The target was the carrier domain of the nonribosomal peptide synthetase ataP from Aspergillus terreus.

Target sequence: MQINIRNEIARELNVPTTELDDSLSFTALGGHSLSALRLVSICKRIGLSLAVGELLHDIPIKDIISRSTGMY

Starting nanobody, numbered sequentially along the chain: QVQLVESGGGSVQAGGSLRLSCAASGTGFRLVIVGWFRQAPGKEREGVAALLVSKGAAYYADSVKGRFTVSLDNAKNTVYLQMNSLKPEDTALYYCAAIARLTLPDGSRKIDLYWGQGTQVTVSA

The predicted pose of the binder on its target:
């Protein structure tokens, strides 16, 4: 299993995974309420548990990833 | 559990308006993000509009900006989509979606995504 929440975040933000600066927040990279809904919907469908409550706060993506349970 | 029920769909001529409603019901929940998606025949479901409840910040798909407005009556837990200047391209099954935080009887909290069953909007030329 190689499902990766980082990859889904990068895809939603339309950036290559290798170029995602995860020290920045989802919102700093252009994330918003609609993209958050879409991201959560995708993650739920493929079995990833995303730390949804913090996605639209100004929190680094790397911290959102570390707080998400059930990844992999 | 949170249940979402859409209403307000129907048929209208191009240039017309419709207002969709989505009533959220359940016990011990708070809405976090609410929004609308749509799916036209033969197409994938696409996002239309969403609202971050805590900040009142709304975002819209480019195809609907300036024509559609998403809003929430927090006291009624009812999400609205005001659709103006409707075009035949807006014809689709419209779904309400919500991210909600539930407080369970044991005091723990759960965040999950909920969908409505959809309401049809048909715009004739």

All structures and binding effects described here were computed, and would need to be confirmed by experiment.

## Variant 1: I33N/A50N/D112E

The nanobody mutations I33N/A50N/D112E were predicted to impair binding severely. Originally, I33 in CDR1 lay against target S33, L37 and L56, A50 in CDR2 met target S33 and L34, and D112 in CDR3 formed a salt bridge with target K44. The variant could not be placed reliably. Polar asparagines may have suited the leucine-rich surface poorly, but their effect was not separated from that of D112E.

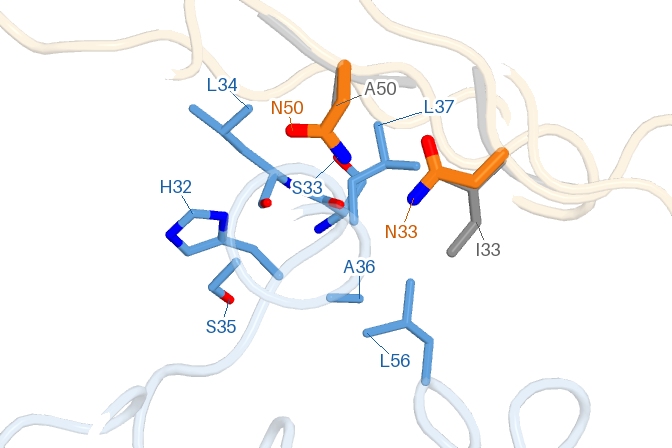
I33N/A50N laid onto the earlier pose near target S33, L34, L37 and L56, with old side chains gray, new ones orange and target residues blue. These views use one predicted model apiece and draw its polar contacts as dashes; only those that persist from model to model count as bonds in the text.

## Variant 2: A50F/L52F

A50F/L52F, both in CDR2, was also predicted to impair binding greatly. A50 had made a backbone hydrogen bond to target S33, while L52 touched target L56. No dependable pose emerged, possibly because an aromatic ring could not fit where the backbone approached so closely.

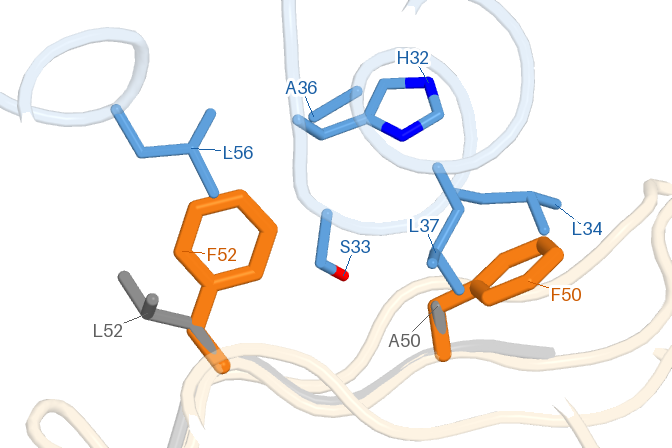
A50F/L52F superimposed on the earlier pose, beside target S33, L34 and L56.

## Variant 3: I33Y

On its own, I33Y in CDR1 was predicted to impair binding. The tyrosine stayed against target L37 and L56 and hydrogen-bonded to the L56 backbone, but no longer touched target S33. The new bond apparently did not make up for the altered fit.

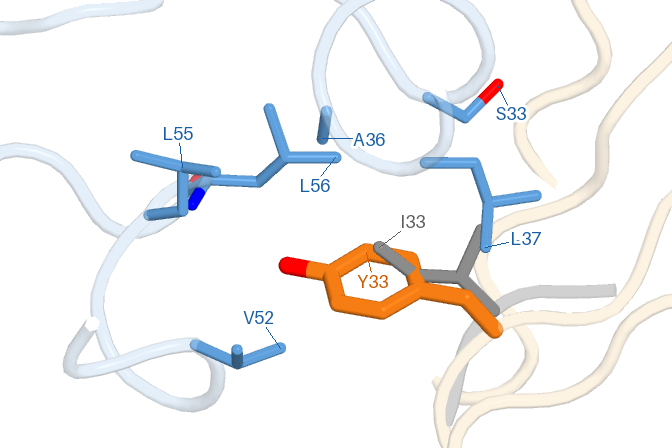
I33Y among target S33, L37 and L56.

## Variant 4: I33H

I33H likewise impaired predicted binding. The histidine hydrogen-bonded to target S33 and contacted target A36 and L37, but neither it nor nanobody L52 now reached target L56. Backbone bonding to target S33 shifted from nanobody A50 to L51 and L52, and nanobody L113 lost its backbone bond to target K44. This rearrangement may have cost more than it returned.

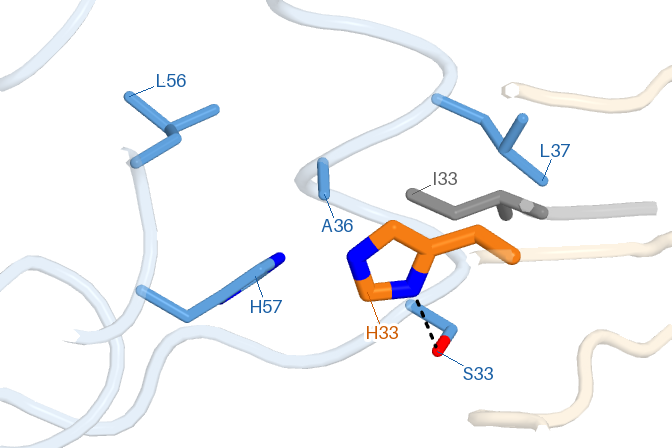
I33H beside target S33, A36, L37 and L56.

## Variant 5: L113R

In CDR3, L113R was predicted to impair binding sharply. The leucine had rested on target V40 and S41, with its backbone bonded to target K44. No credible complex was obtained for arginine, whose positive charge would plausibly be unwelcome near that lysine.

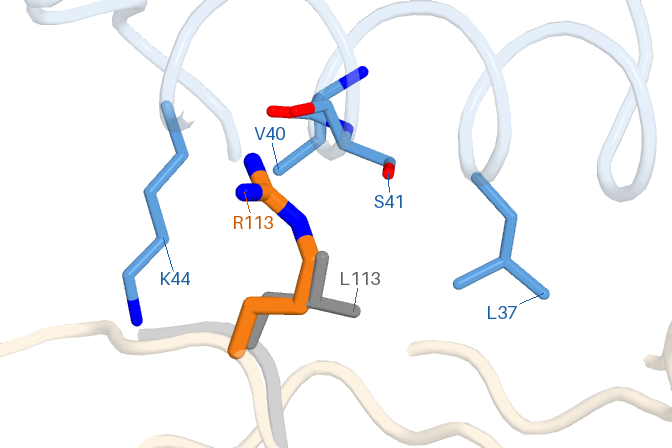
L113R overlaid on the earlier pose, with target V40, S41 and K44.

## Variant 6: Y59H

Y59H in CDR2 was predicted to improve binding. Tyrosine had touched target H32 and L34, whereas the smaller histidine touched only H32, so the contacts did not explain the gain. This variant became the best design so far.

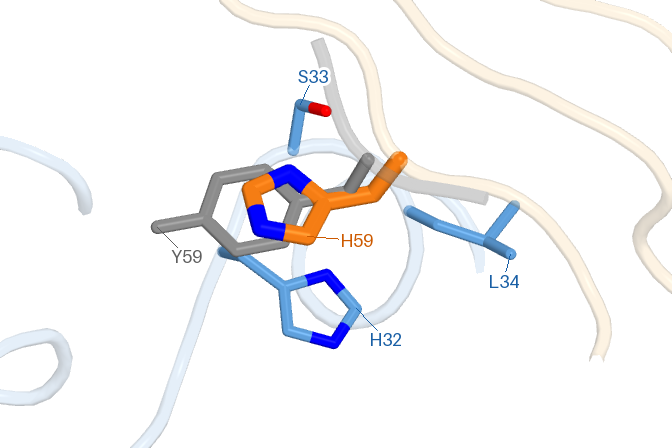
Y59H next to target H32, S33 and L34.

## Variant 7: I33Y/I99L

Adding I33Y/I99L to the Y59H design greatly impaired predicted binding. Nanobody position 33 gained target S33 and A36, and position 99 in CDR3 kept target V40 and V52. However, both lost target L37, as did nanobody A97. Poorer coverage of this hydrophobic residue may have outweighed a new hydrogen bond from nanobody H59 to target H32.

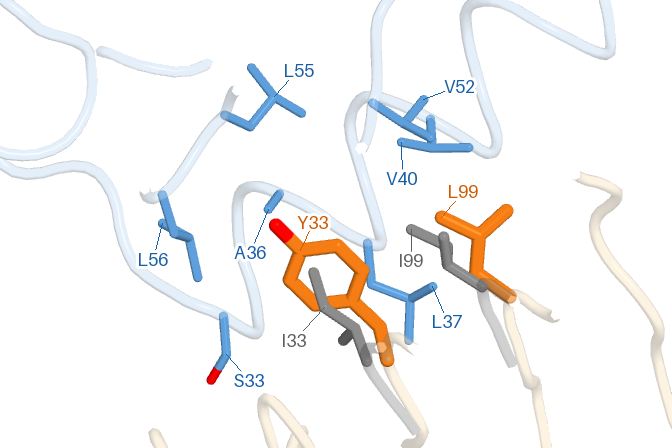
I33Y/I99L around target A36, L37, V40, V52 and L56.

## Variant 8: I33Y/L52N/I111S

The combination I33Y/L52N/I111S, spanning all three CDRs, was predicted to improve binding. Y33 retained isoleucine's contacts with target L37 and L56 while adding target S33 and A36. N52 withdrew from target L56, which nanobody V32 and I99 now met, and S111 remained against target V52.

Because I33Y alone had been unfavorable, tyrosine's value probably depended on its surroundings, although no single mutation could be credited. All three joined Y59H in the best design so far.

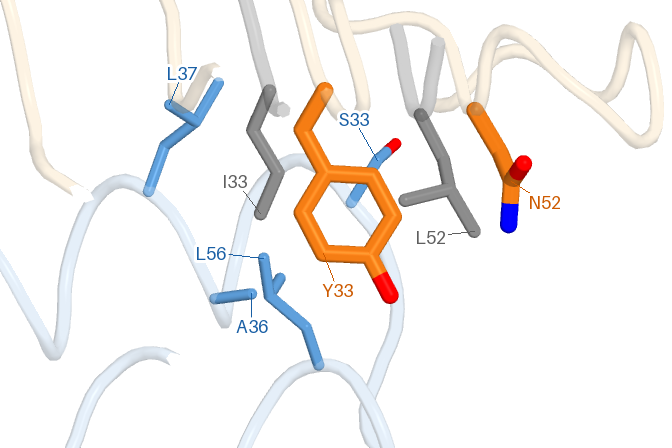
I33Y/L52N with target S33, A36, L37 and L56.

## Variant 9: L51D/N52I/S111Y

L51D/N52I/S111Y was predicted to impair binding strongly. In CDR2, D51 only grazed target S33, as leucine had, and I52 reached target L56. In CDR3, Y111 covered target V52 and G53. Meanwhile, nanobody I99 lost target L56, and L113 lost target K44. Those losses or the new charge might have been responsible.

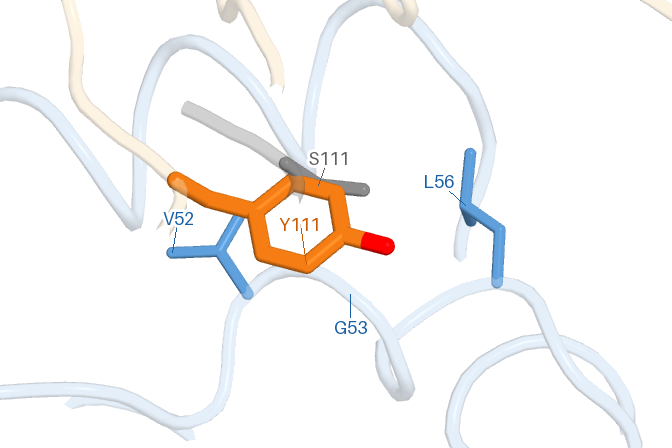
S111Y near target V52, G53 and L56.

## Variant 10: N52Q/H59Y/I99L

A large impairment of binding was predicted for N52Q/H59Y/I99L. Q52 reached target L56 and Y59 regained target L34, but position 99 exchanged target L37, V40 and L56 for target V52 alone. As in variant 7, its departure from target L37 may have mattered.

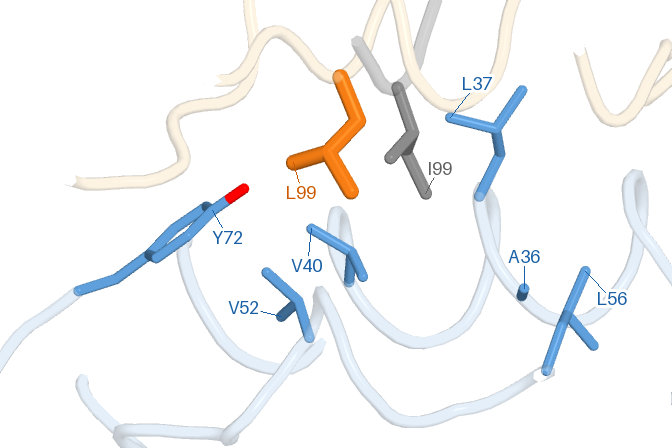
I99L amid target L37, V40, V52 and L56.

## Variant 11: G35H

The single CDR1 mutation G35H was predicted to impair binding severely. Glycine had lain just within reach of target L37, and the variant yielded no trustworthy pose. There was probably too little room for an imidazole ring.

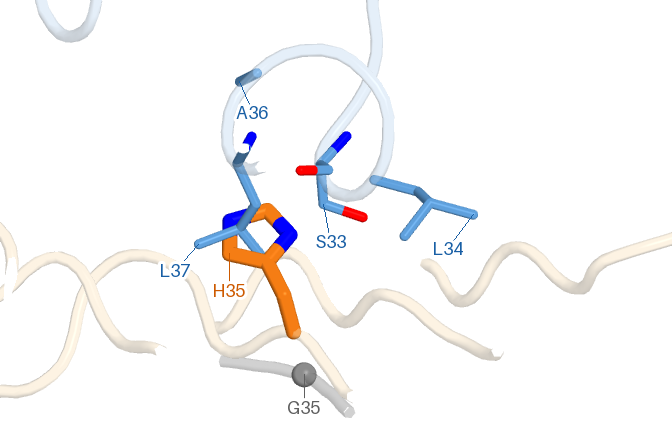
G35H placed on the earlier pose, near target L34 and L37.

## Variant 12: L51F/N52V

With L51F/N52V, predicted binding was heavily impaired. Both original CDR2 residues had only skimmed target S33, and the variant had no reliable placement. Such slight contacts did not explain the outcome, though a change in loop shape was possible.

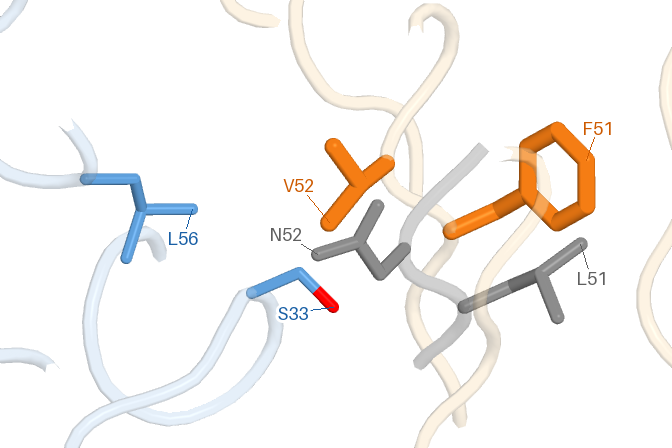
L51F/N52V with target S33 and L56.

## Variant 13: A50G/L51I/D112K

A50G/L51I/D112K was predicted to impair binding substantially. Without alanine's methyl group, G50 scarcely met target S33 and L34, although I51 gained a backbone hydrogen bond to that serine. The charge reversal at nanobody position 112 abolished the salt bridge to target K44. Either loss could have contributed.

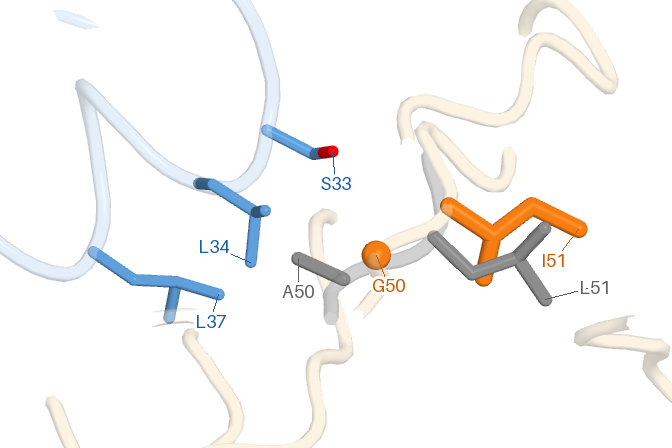
A50G/L51I beside target S33, L34 and L37.

## Variant 14: S111R/D112S

The CDR3 pair S111R/D112S sharply impaired modelled binding. S111 had touched target V52 and D112 had paired with target K44, but the variant could not be positioned with confidence. Removing the acid while adding a neighboring positive charge probably made the loop a poorer partner for the lysine.

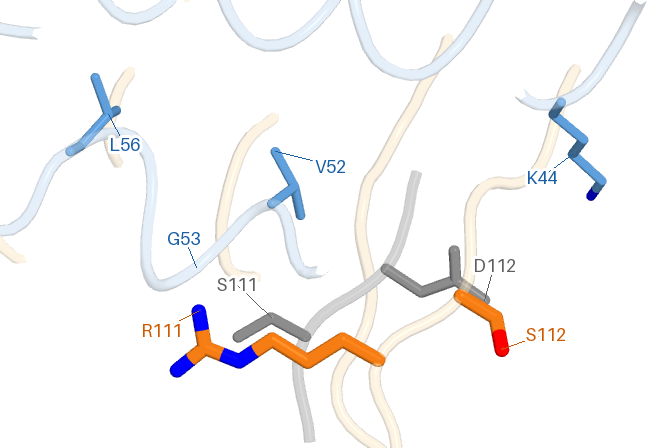
S111R/D112S laid onto the earlier pose, with target K44, V52 and G53.

## Variant 15: I99L/R101E

Together, I99L/R101E in CDR3 were predicted to improve binding. L99 kept target L37, V40 and L56 and added target A36, unlike the earlier leucines at this position, which had lost L37. Where R101 had only brushed target L56 and H57, E101 hydrogen-bonded to H57, whose ring can donate to a carboxylate. The two contributions were not separated, and both mutations entered the best design so far.

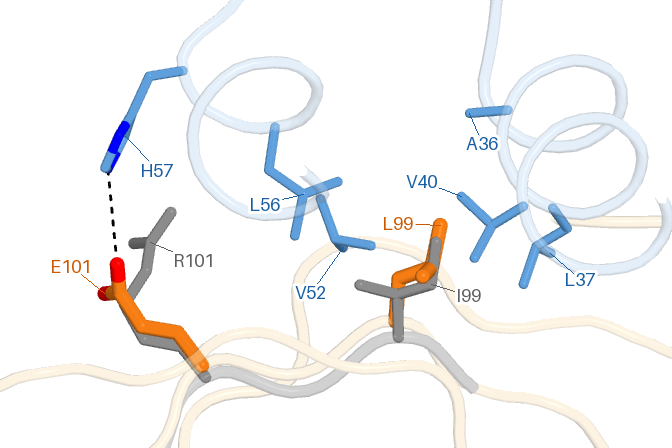
I99L/R101E with target A36, L37, V40, L56 and H57.

## Variant 16: Y33V/H59Y/S111I

Y33V/H59Y/S111I was predicted to impair binding greatly. The short valine held target S33 and L37 but lost target A36 and L56, which also lost contact with nanobody L99 and V32, respectively. Y59 regained target L34, and I111 stayed on target V52. Thinner coverage of the hydrophobic patch was a plausible cause, as was the reversal of Y59H.

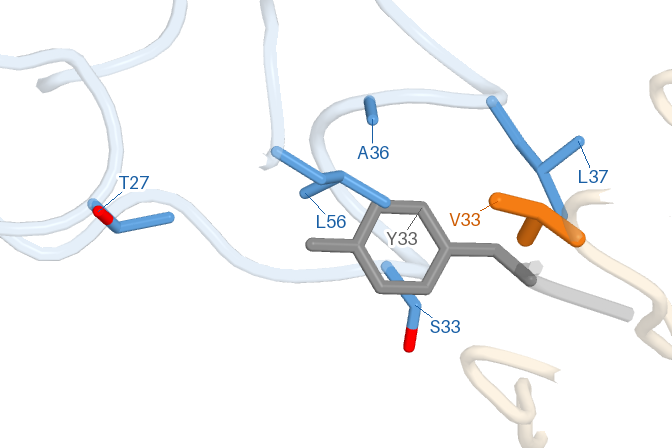
Y33V among target S33, A36, L37 and L56.

## Variant 17: D112E

D112E in CDR3 was predicted to impair binding severely. Aspartate had formed a salt bridge with target K44, whereas glutamate hardly touched it. Since the charge was unchanged, the extra methylene probably spoiled the geometry of the pair.

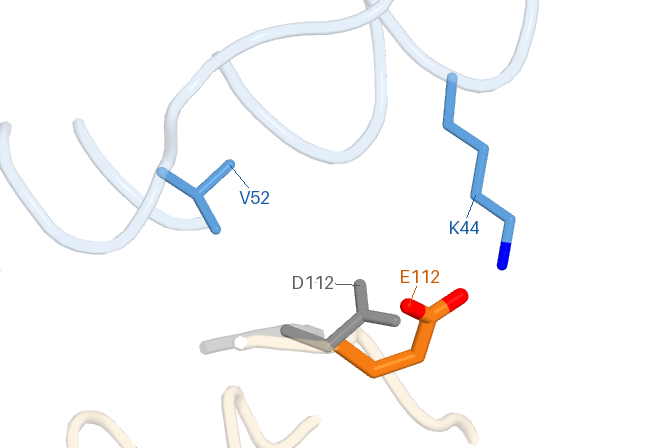
D112E near target K44 and V52.

## What the predictions favored

The best design overall was variant 15, carrying I33Y/L52N/Y59H/I99L/R101E/I111S. It was predicted to bind far better than the starting nanobody, and its interface was modelled with confidence.

Final sequence: QVQLVESGGGSVQAGGSLRLSCAASGTGFRLVYVGWFRQAPGKEREGVAALNVSKGAAHYADSVKGRFTVSLDNAKNTVYLQMNSLKPEDTALYYCAALAELTLPDGSRKSDLYWGQGTQVTVSA

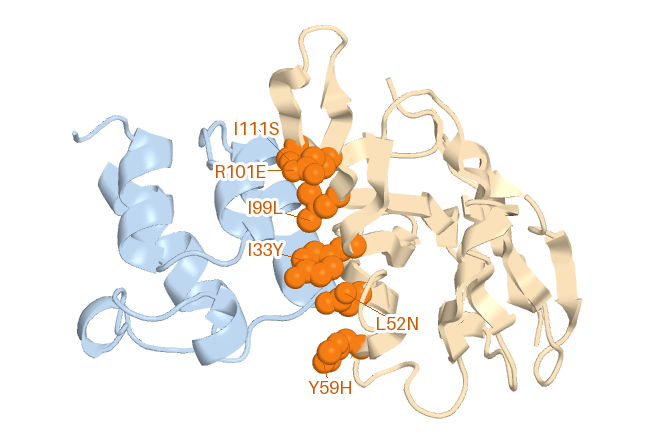
The final complex, with the target pale blue, the nanobody pale orange and side chains that differ from the start as orange spheres.

The predictions favored broad coverage of the target's helical hydrophobic patch at A36, L37, V40 and L56. On the nanobody, aromatic Y33 and aliphatic L99 supplied it, supported by V32, F37 and L113, with W115 against nearby target S41. Y33 and L99 appeared in improved designs only in combinations where they reached target A36, L37 and L56 together.

Around this patch, the preferred nanobody residues were a short acid, D112, for target K44, a hydrogen-bond acceptor, E101, for target H57, and histidine rather than tyrosine at 59, against target H32. Small side chains appeared to suit G35 and A50, while polar N52 and S111 were accommodated without being tested alone.

The predictions argued against a bulky residue at nanobody position 35, a longer acid at 112 and arginine at 113. Less directly, combined mutations cautioned against replacing A50 or L51, or placing positive charge at 111 or 112. New hydrogen bonds did not ensure better predicted binding when existing packing was lost.